# Mutational analysis of a minibinder against a bacterial Ig-like domain

## The target and its site

The target was a bacterial Ig-like domain-containing protein from Micromonosporaceae, and the sequence used may represent a single domain of it. The site lay across several of its β-strands and their adjoining loops. The binder was a 69-residue minibinder that approached through an N-terminal loop and two helices.

Target sequence: MEKGSLWSDGSIEVAGTDVSESTVTLKAEADLTALDLTIRVVMTPGLGDQGATHDVTGGAITATVERRSGALLYHFVLREGTTLPAGTYRFTARYGHDGAGRDATDDTYEAFATDADRRRPHVYGNFDVTD

Starting binder sequence: QSKFSAMDSPDHLEDMAERAEKKYEDDDEDMAEYAEDMAEYFRKLGLRRGERFFRRLRRRYLRRLRRRQ

Backbone model:
Amino acid sequence: MEKGSLWSDGSIEVAGTDVSESTVTLKAEADLTALDLTIRVVMTPGLGDQGATHDVTGGAITATVERRSGALLYHFVLREGTTLPAGTYRFTARYGHDGAGRDATDDTYEAFATDADRRRPHVYGNFDVTD
Amino acid sequence: QSKFSAMDSPDHLEDMAERAEKKYEDDDEDMAEYAEDMAEYFRKLGLRRGERFFRRLRRRYLRRLRRRQ
Repeated sequence: MEKGSLWSDGSIEVAGTDVSESTVTLKAEADLTALDLTIRVVMTPGLGDQGATHDVTGGAITATVERRSGALLYHFVLREGTTLPAGTYRFTARYGHDGAGRDATDDTYEAFATDADRRRPHVYGNFDVTD
Repeated sequence: QSKFSAMDSPDHLEDMAERAEKKYEDDDEDMAEYAEDMAEYFRKLGLRRGERFFRRLRRRYLRRLRRRQ
């Protein structure tokens, strides 16, 4: 989706019979001074976190994982005082699950950003499975 | 068109609102815009509980704006 200077897309790659990766791709047309992205992975049988990764350099992103009674939440937050230059960035949640064909219909993402023009774009969506 | 979805669960809807309220705590107009966008998002997905939740949230923040004028 697009909102102001921010474009987003959510995709899932099956990494193994019982492992999947959900990736949010963000394209920023302006520098960002704040970013808070959450990937929400709904609890399904056997769900377990296997890591959060991203391609942002310089240690600018703090990545954390929170287990709630309904979902794993993967948080990617730009450190205060850091500017993320305009560009395309990928943020990935990796998780295990019971059996092939986990239903990801209810998984979502939301990103709150502030750009260099002080606009506060918000992007959101679901995930498309790529196999 | 009515669906059962974890996205439509009351806990999820309240969590979304809480996170947005922290981000927009200084701007009731931005919060009302967020709620409008989420109501449309849930409407397009056929998720009626979420749609109604965010329409109500939008009305709350529009009332707050009017009281401050």

Nothing here was measured: all structures were predicted, and every binding outcome was inferred from them.

In the starting model, the binder's N-terminal loop lay against target V42, D106 and T108. The first helix passed target R40 and R68 on its way to F112, acidic residues around the turn faced target R120, and the second helix ran past target K3, E110, H122 and Y124. All mutations were made in the binder. Each variant was built on and compared with the reference, the best design up to that point, which changed only where stated.

## The N-terminal loop and the two helices

For the A20T and D37W variant, binding to the target probably deteriorated sharply. Binder A20, in the first helix, had rested on target F112, while D37, in the second, had formed a salt bridge with target K3. The variant could not be placed on the target with confidence. A branched threonine may have crowded F112, and tryptophan could not replace the charge pair, but the two effects were not separable.

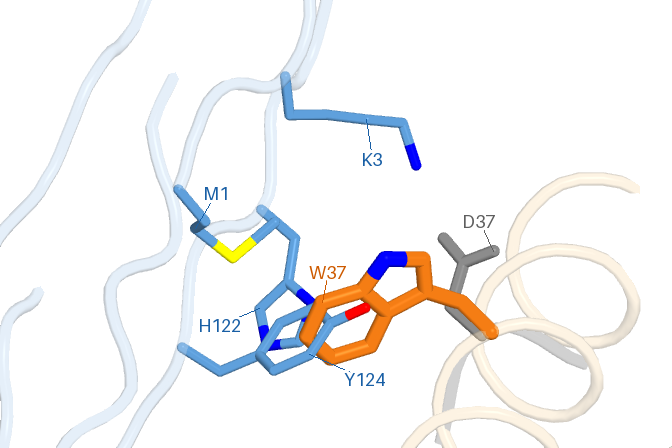
D37W laid onto the earlier design's pose near target K3, H122 and Y124, with the old side chain gray, the new one orange and target residues blue. These views use one predicted model apiece and draw its polar contacts as dashes; the text follows the consensus of the predictions, so the two can differ.

D8N left predicted binding level with the reference. This N-terminal loop position made no persistent contact with the target as either aspartate or asparagine, so its charge appeared dispensable.

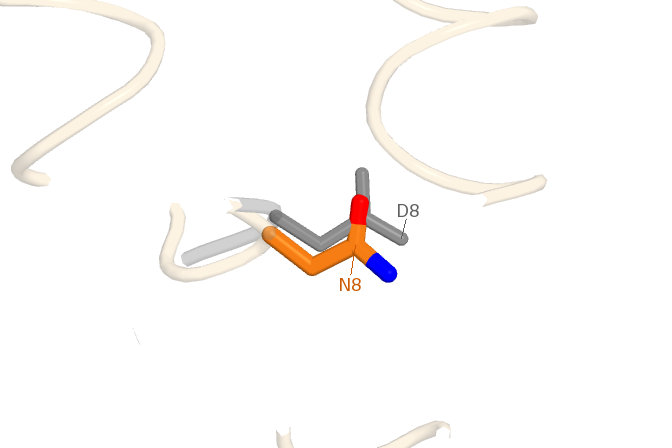
D8N, with no target residue close enough to be drawn.

Carrying A6L and D26N, the binder was predicted to engage the target far less readily. Leucine still touched target V42, but lost the packing and backbone hydrogen bond that A6 had made with target D106. In the turn, N26 gave up the salt bridge to target R120, and neighbouring D27 lost its own. Either separated region could have caused the decline.

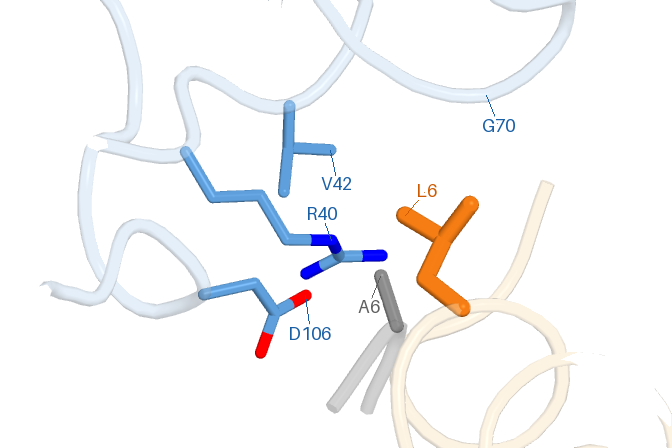
A6L beside target R40, V42 and D106.

The D11E and K23A changes seemed to help predicted binding. Position 11, in the first helix, remained out of steady contact. Binder K23 had paired with target D36, packed on F112 and made a backbone hydrogen bond to R120, whereas alanine kept only the F112 contact. New interactions appeared nearby: binder R19 hydrogen-bonded to target H75, Y24 bonded to the backbone of target R120, and E25 formed a salt bridge with that arginine. The shorter side chain may have let the helix settle differently, although D11E could also have contributed. This variant became the reference.

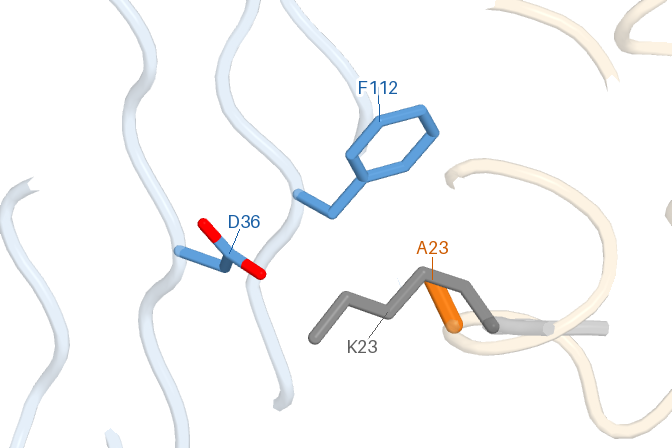
K23A beside target D36 and F112.

## The strands around target F112, H122 and Y124

In this binder, A6L with Y34E greatly reduced predicted binding. Position 6 touched target V42 both before and after. Binder Y34, in the second helix, had packed on target F112 and H122 and hydrogen-bonded to E110. Glutamate instead paired with target K3 and bonded to H122, while the first helix lost the hydrogen bond from H12 to target R40 and the salt bridge from R19 to target E66. The new polar contacts were plausibly a poor substitute for an aromatic ring, though A6L may have shared the cost.

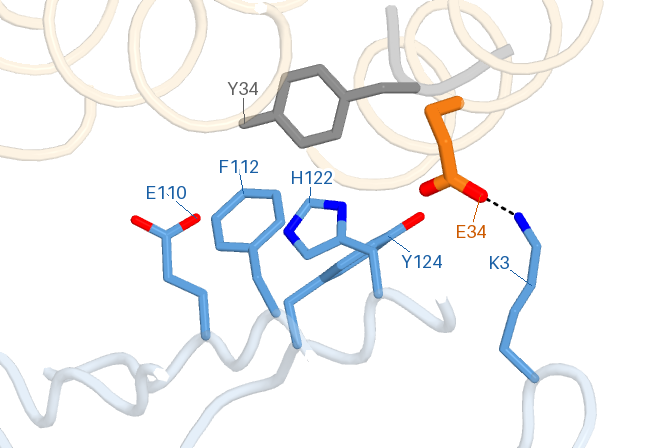
Y34E among target K3, E110, F112, H122 and Y124.

For the A6L and Y24F variant, binding probably weakened. Leucine again kept the contact with target V42. At the end of the first helix, F24 still packed on target F112 and R120 and made a hydrogen bond through its own backbone, but lacked the hydroxyl with which tyrosine had reached the R120 backbone. Binder Y41 also slipped off target G125. The hydroxyl may therefore have been useful, although the leucine confounded the comparison.

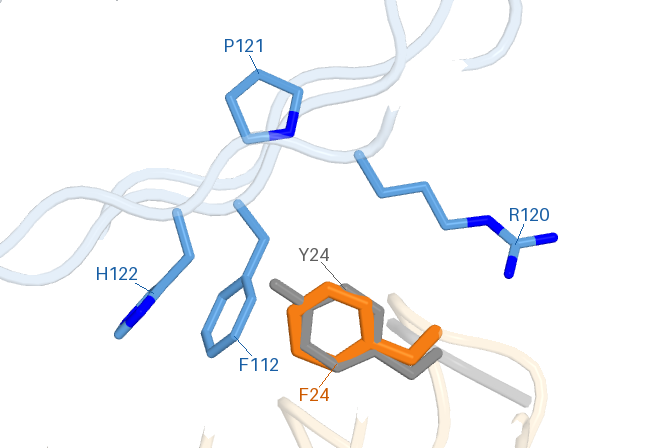
Y24F beside target F112, R120, P121 and H122.

D15N with Y34P put predicted binding far below the reference, and no reliable pose emerged. Asparagine removed the charge through which binder D15, in the first helix, had paired with target R68. Proline removed the ring that had lain on target F112 and H122 and, lacking a backbone amide hydrogen, may also have distorted the second helix.

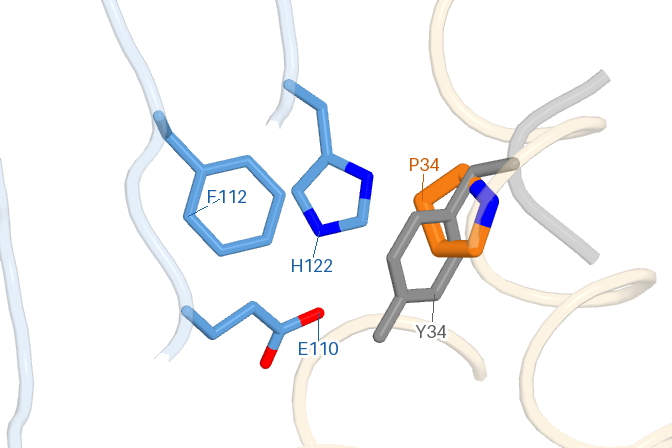
Y34P laid onto the earlier design's pose near target E110, F112 and H122.

With E25F and Y41L, the binder was expected to bind less readily. In the turn, F25 made no lasting contact in place of the salt bridge to target R120, although binder D26 took up that pairing. In the second helix, L41 retained target Y124 but not G125, and binder M38 lost its packing on target H122. New hydrogen bonds to H122 from binder Y24 and D37 evidently did not compensate. Thinner coverage of this strand was one possible cause, and the lost glutamate another.

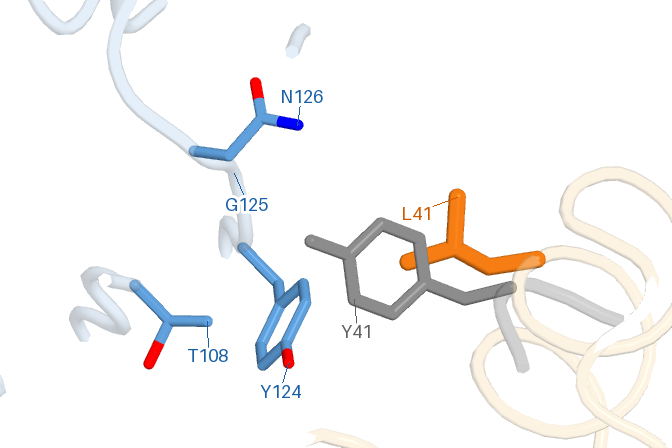
Y41L beside target T108, Y124, G125 and N126.

The R43E change seemed to do nothing to predicted binding. Neither residue at this second-helix position held a contact with the target, which probably explained why a charge reversal was tolerated. Binder Y41 lost its contact with target G125 at no evident cost.

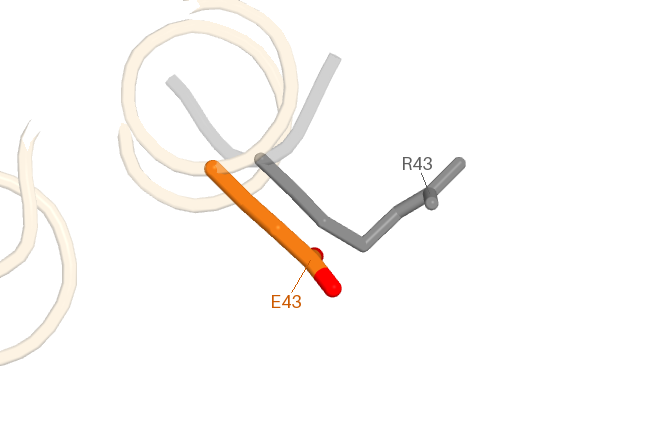
R43E, with no target residue within drawing range.

S5K together with M38Y lowered predicted binding severely. Binder S5 had hydrogen-bonded to target D106, which lysine only grazed despite its complementary charge. Binder M38 had packed on target H122 and Y124; tyrosine kept Y124 but exchanged H122 for packing and a hydrogen bond with E110. Binder Y24 and D37 picked up contacts with H122, while R19 lost its links to target E66 and H75. The rigid ring may have displaced the binder where flexible methionine had fitted, but neither mutation was tested alone.

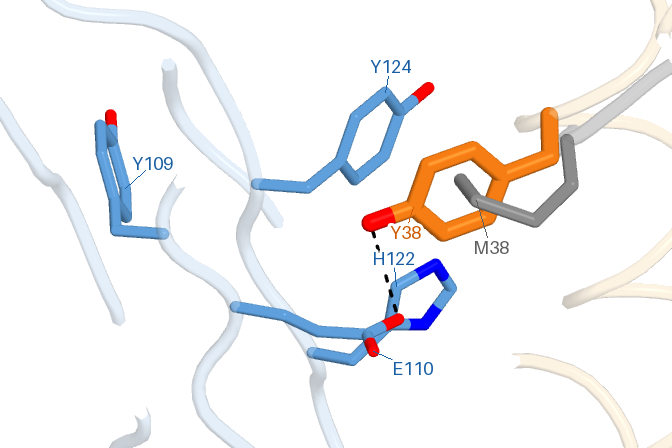
M38Y among target Y109, E110, H122 and Y124.

## The helices and loop around the contact face

For the S9D variant, binding to the target probably improved. This N-terminal loop position had no stable target contact before or after, and the only other difference was that binder Y41 no longer packed on target G125. The contacts thus did not explain the gain. Aspartate just ahead of a helix can stabilize its first turn, but that remained conjecture here. S9D was carried into the new reference.

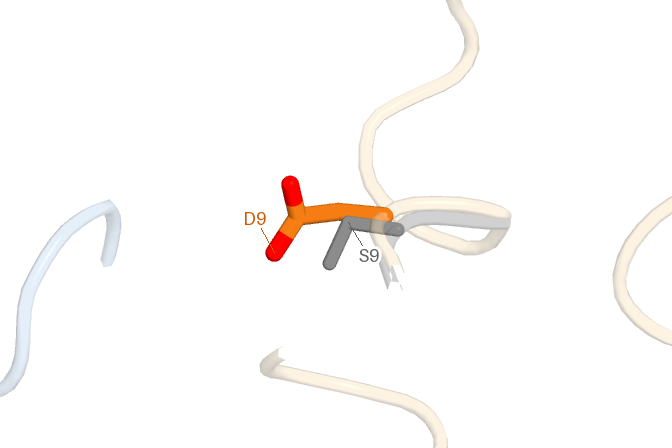
S9D, with no target residue near enough to be shown.

A20Y and Y24W sent predicted binding far down relative to the reference, leaving no trustworthy pose. Binder A20 and Y24 had both lain on target F112, with Y24 also packing on and hydrogen-bonding to R120. Enlarging two side chains one helical turn apart probably overfilled this space, and tryptophan also lacked the tyrosine hydroxyl.

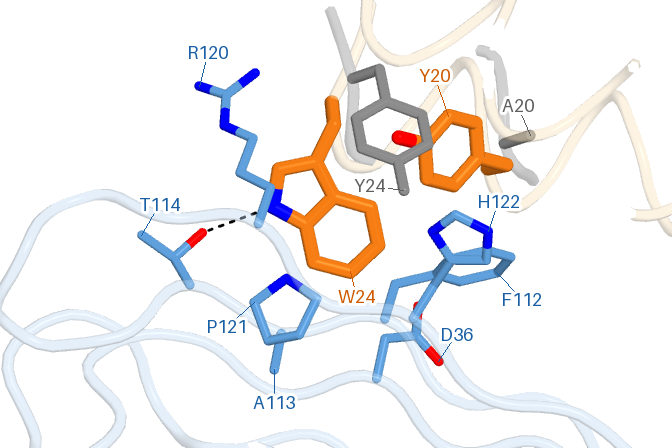
Y24W and A20Y near target D36, F112, R120 and H122.

Bearing A35G and F42Y, the binder was predicted to bind more readily. Both positions lay in the second helix, and neither steadily touched the target in either form. The interface offered no explanation, particularly as glycine usually destabilizes helices. An adjustment within the binder's own fold was possible. Both mutations passed into the reference.

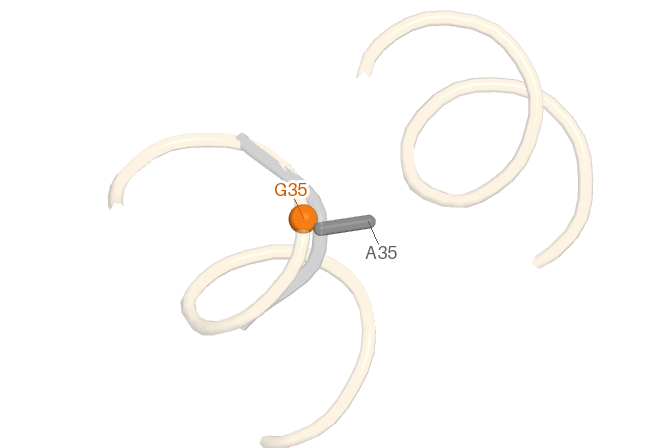
A35G, with no target residue close enough to appear.

The R19P and Y24H changes appeared to hurt predicted binding badly, and the complex could no longer be modelled confidently. Binder R19 had paired with target E66 and hydrogen-bonded to H75, despite lying near the like-charged R68. Proline could supply neither bond and probably disrupted the first helix. Histidine at position 24 may also have been too short to reproduce the tyrosine's contacts with target F112 and R120.

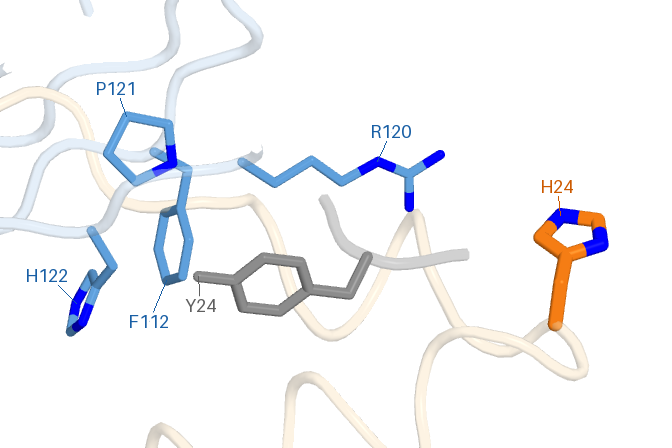
Y24H laid onto the earlier design's pose near target F112, R120, P121 and H122.

## The loops at target D106, R120 and N126

In this binder, A6S with Y41F did not appreciably alter predicted binding. Serine exchanged the contacts with target V42 and D106 for side-chain and backbone hydrogen bonds to target R40. F41 lost the hydrogen bond to target N126 but packed on T108, Y124, G125 and N126. Unless the two effects cancelled, the ring at position 41 mattered more than its hydroxyl.

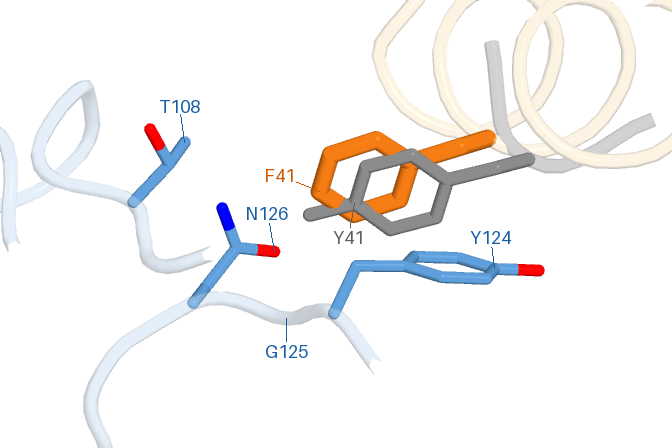
Y41F beside target T108, Y124, G125 and N126.

For the A6G and D30N variant, binding probably fell steeply. Glycine kept the backbone hydrogen bond to target D106 but no longer packed on it or on V42. The loop rearranged, with binder F4 reaching target T105 and D106, and S5 bonding to D106 through its backbone instead of its side chain. In the second helix, neutral N30 scarcely reached target R120, with which aspartate had formed a salt bridge, and binder Y24 lost its own backbone bond to that residue. A looser loop and the missing charge were both plausible causes.

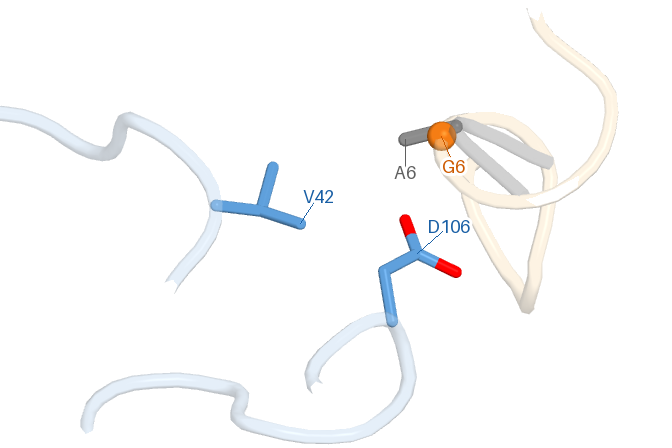
A6G beside target V42 and D106.

Y34Q alone left predicted binding far beneath the reference, with no dependable pose. Glutamine could in principle hydrogen-bond to target E110, but had no ring to lay against F112 and H122. This single mutation showed that the prediction depended on the tyrosine, in agreement with the glutamate and proline variants.

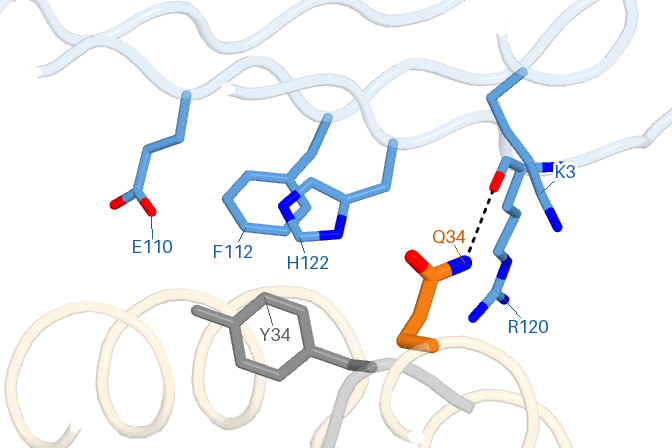
Y34Q laid onto the earlier design's pose near target K3, E110, F112, R120 and H122.

With D30E and Y41W, the binder was expected to engage the target more readily. E30 preserved the salt bridge to target R120 with a longer side chain. W41 kept the packing on target Y124 and G125 and the hydrogen bond to N126, and additionally reached T108. The broader indole may have covered this surface better, although its contribution could not be separated from that of D30E. This variant became the reference.

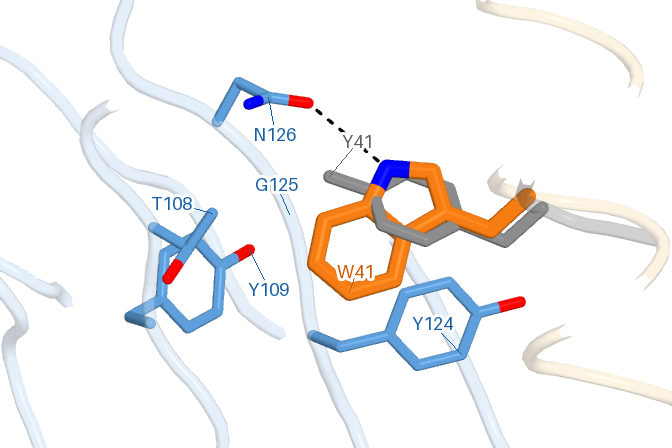
Y41W among target T108, Y109, Y124, G125 and N126.

The A6E change seemed to make no difference to predicted binding, and was not retained. Glutamate reproduced the packing on target V42 and D106 and the backbone hydrogen bond to D106. The position thus appeared to accommodate a longer, charged side chain while those contacts survived.

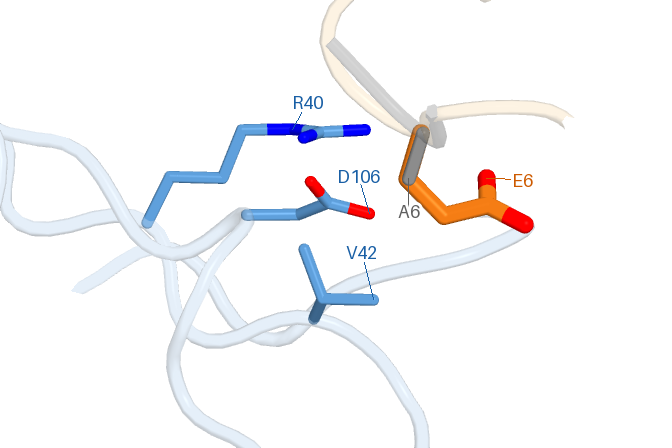
A6E beside target R40, V42 and D106.

## The interface as a whole

The best design overall was the D30E and Y41W variant, which also carried S9D, D11E, K23A, A35G and F42Y. Its predicted binding was far better than that of the starting design, and its interface was modelled with confidence.

Final binder sequence: QSKFSAMDDPEHLEDMAERAEKAYEDDDEEMAEYGEDMAEWYRKLGLRRGERFFRRLRRRYLRRLRRRQ

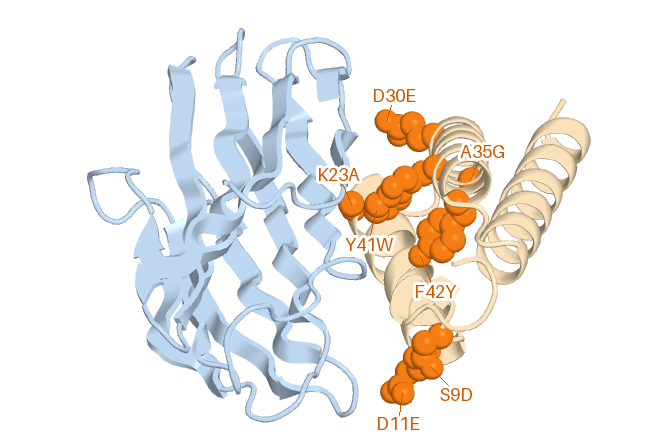
The final complex, with the target pale blue, the binder pale orange and side chains that differ from the start as orange spheres.

The predictions favored a binder that covered target F112, H122 and Y124 with aromatic and nonpolar side chains. The firmest preference was for tyrosine at binder position 34, lying on F112 and H122 and bonding to E110. The other preferences rested largely on paired mutations. They pointed to alanine at positions 20 and 23 against F112, tyrosine at 24 reaching the R120 backbone, methionine at 38, and an aromatic ring at 41, where the best design had tryptophan.

Around this centre, the favored models placed acidic residues at binder positions 25 and 30 against target R120, at 33 and 37 against K3, and at 15 against R68. Binder R19 met target E66 and H75, H12 met R40, and S5 bonded to D106. Position 6 accepted alanine, glutamate or serine, whereas every variant with leucine or glycine there fared worse. The predictions argued against losing the ring at position 34, adding bulk at 20 or 38, placing proline in either helix, and neutralizing the acids that faced the target's basic residues.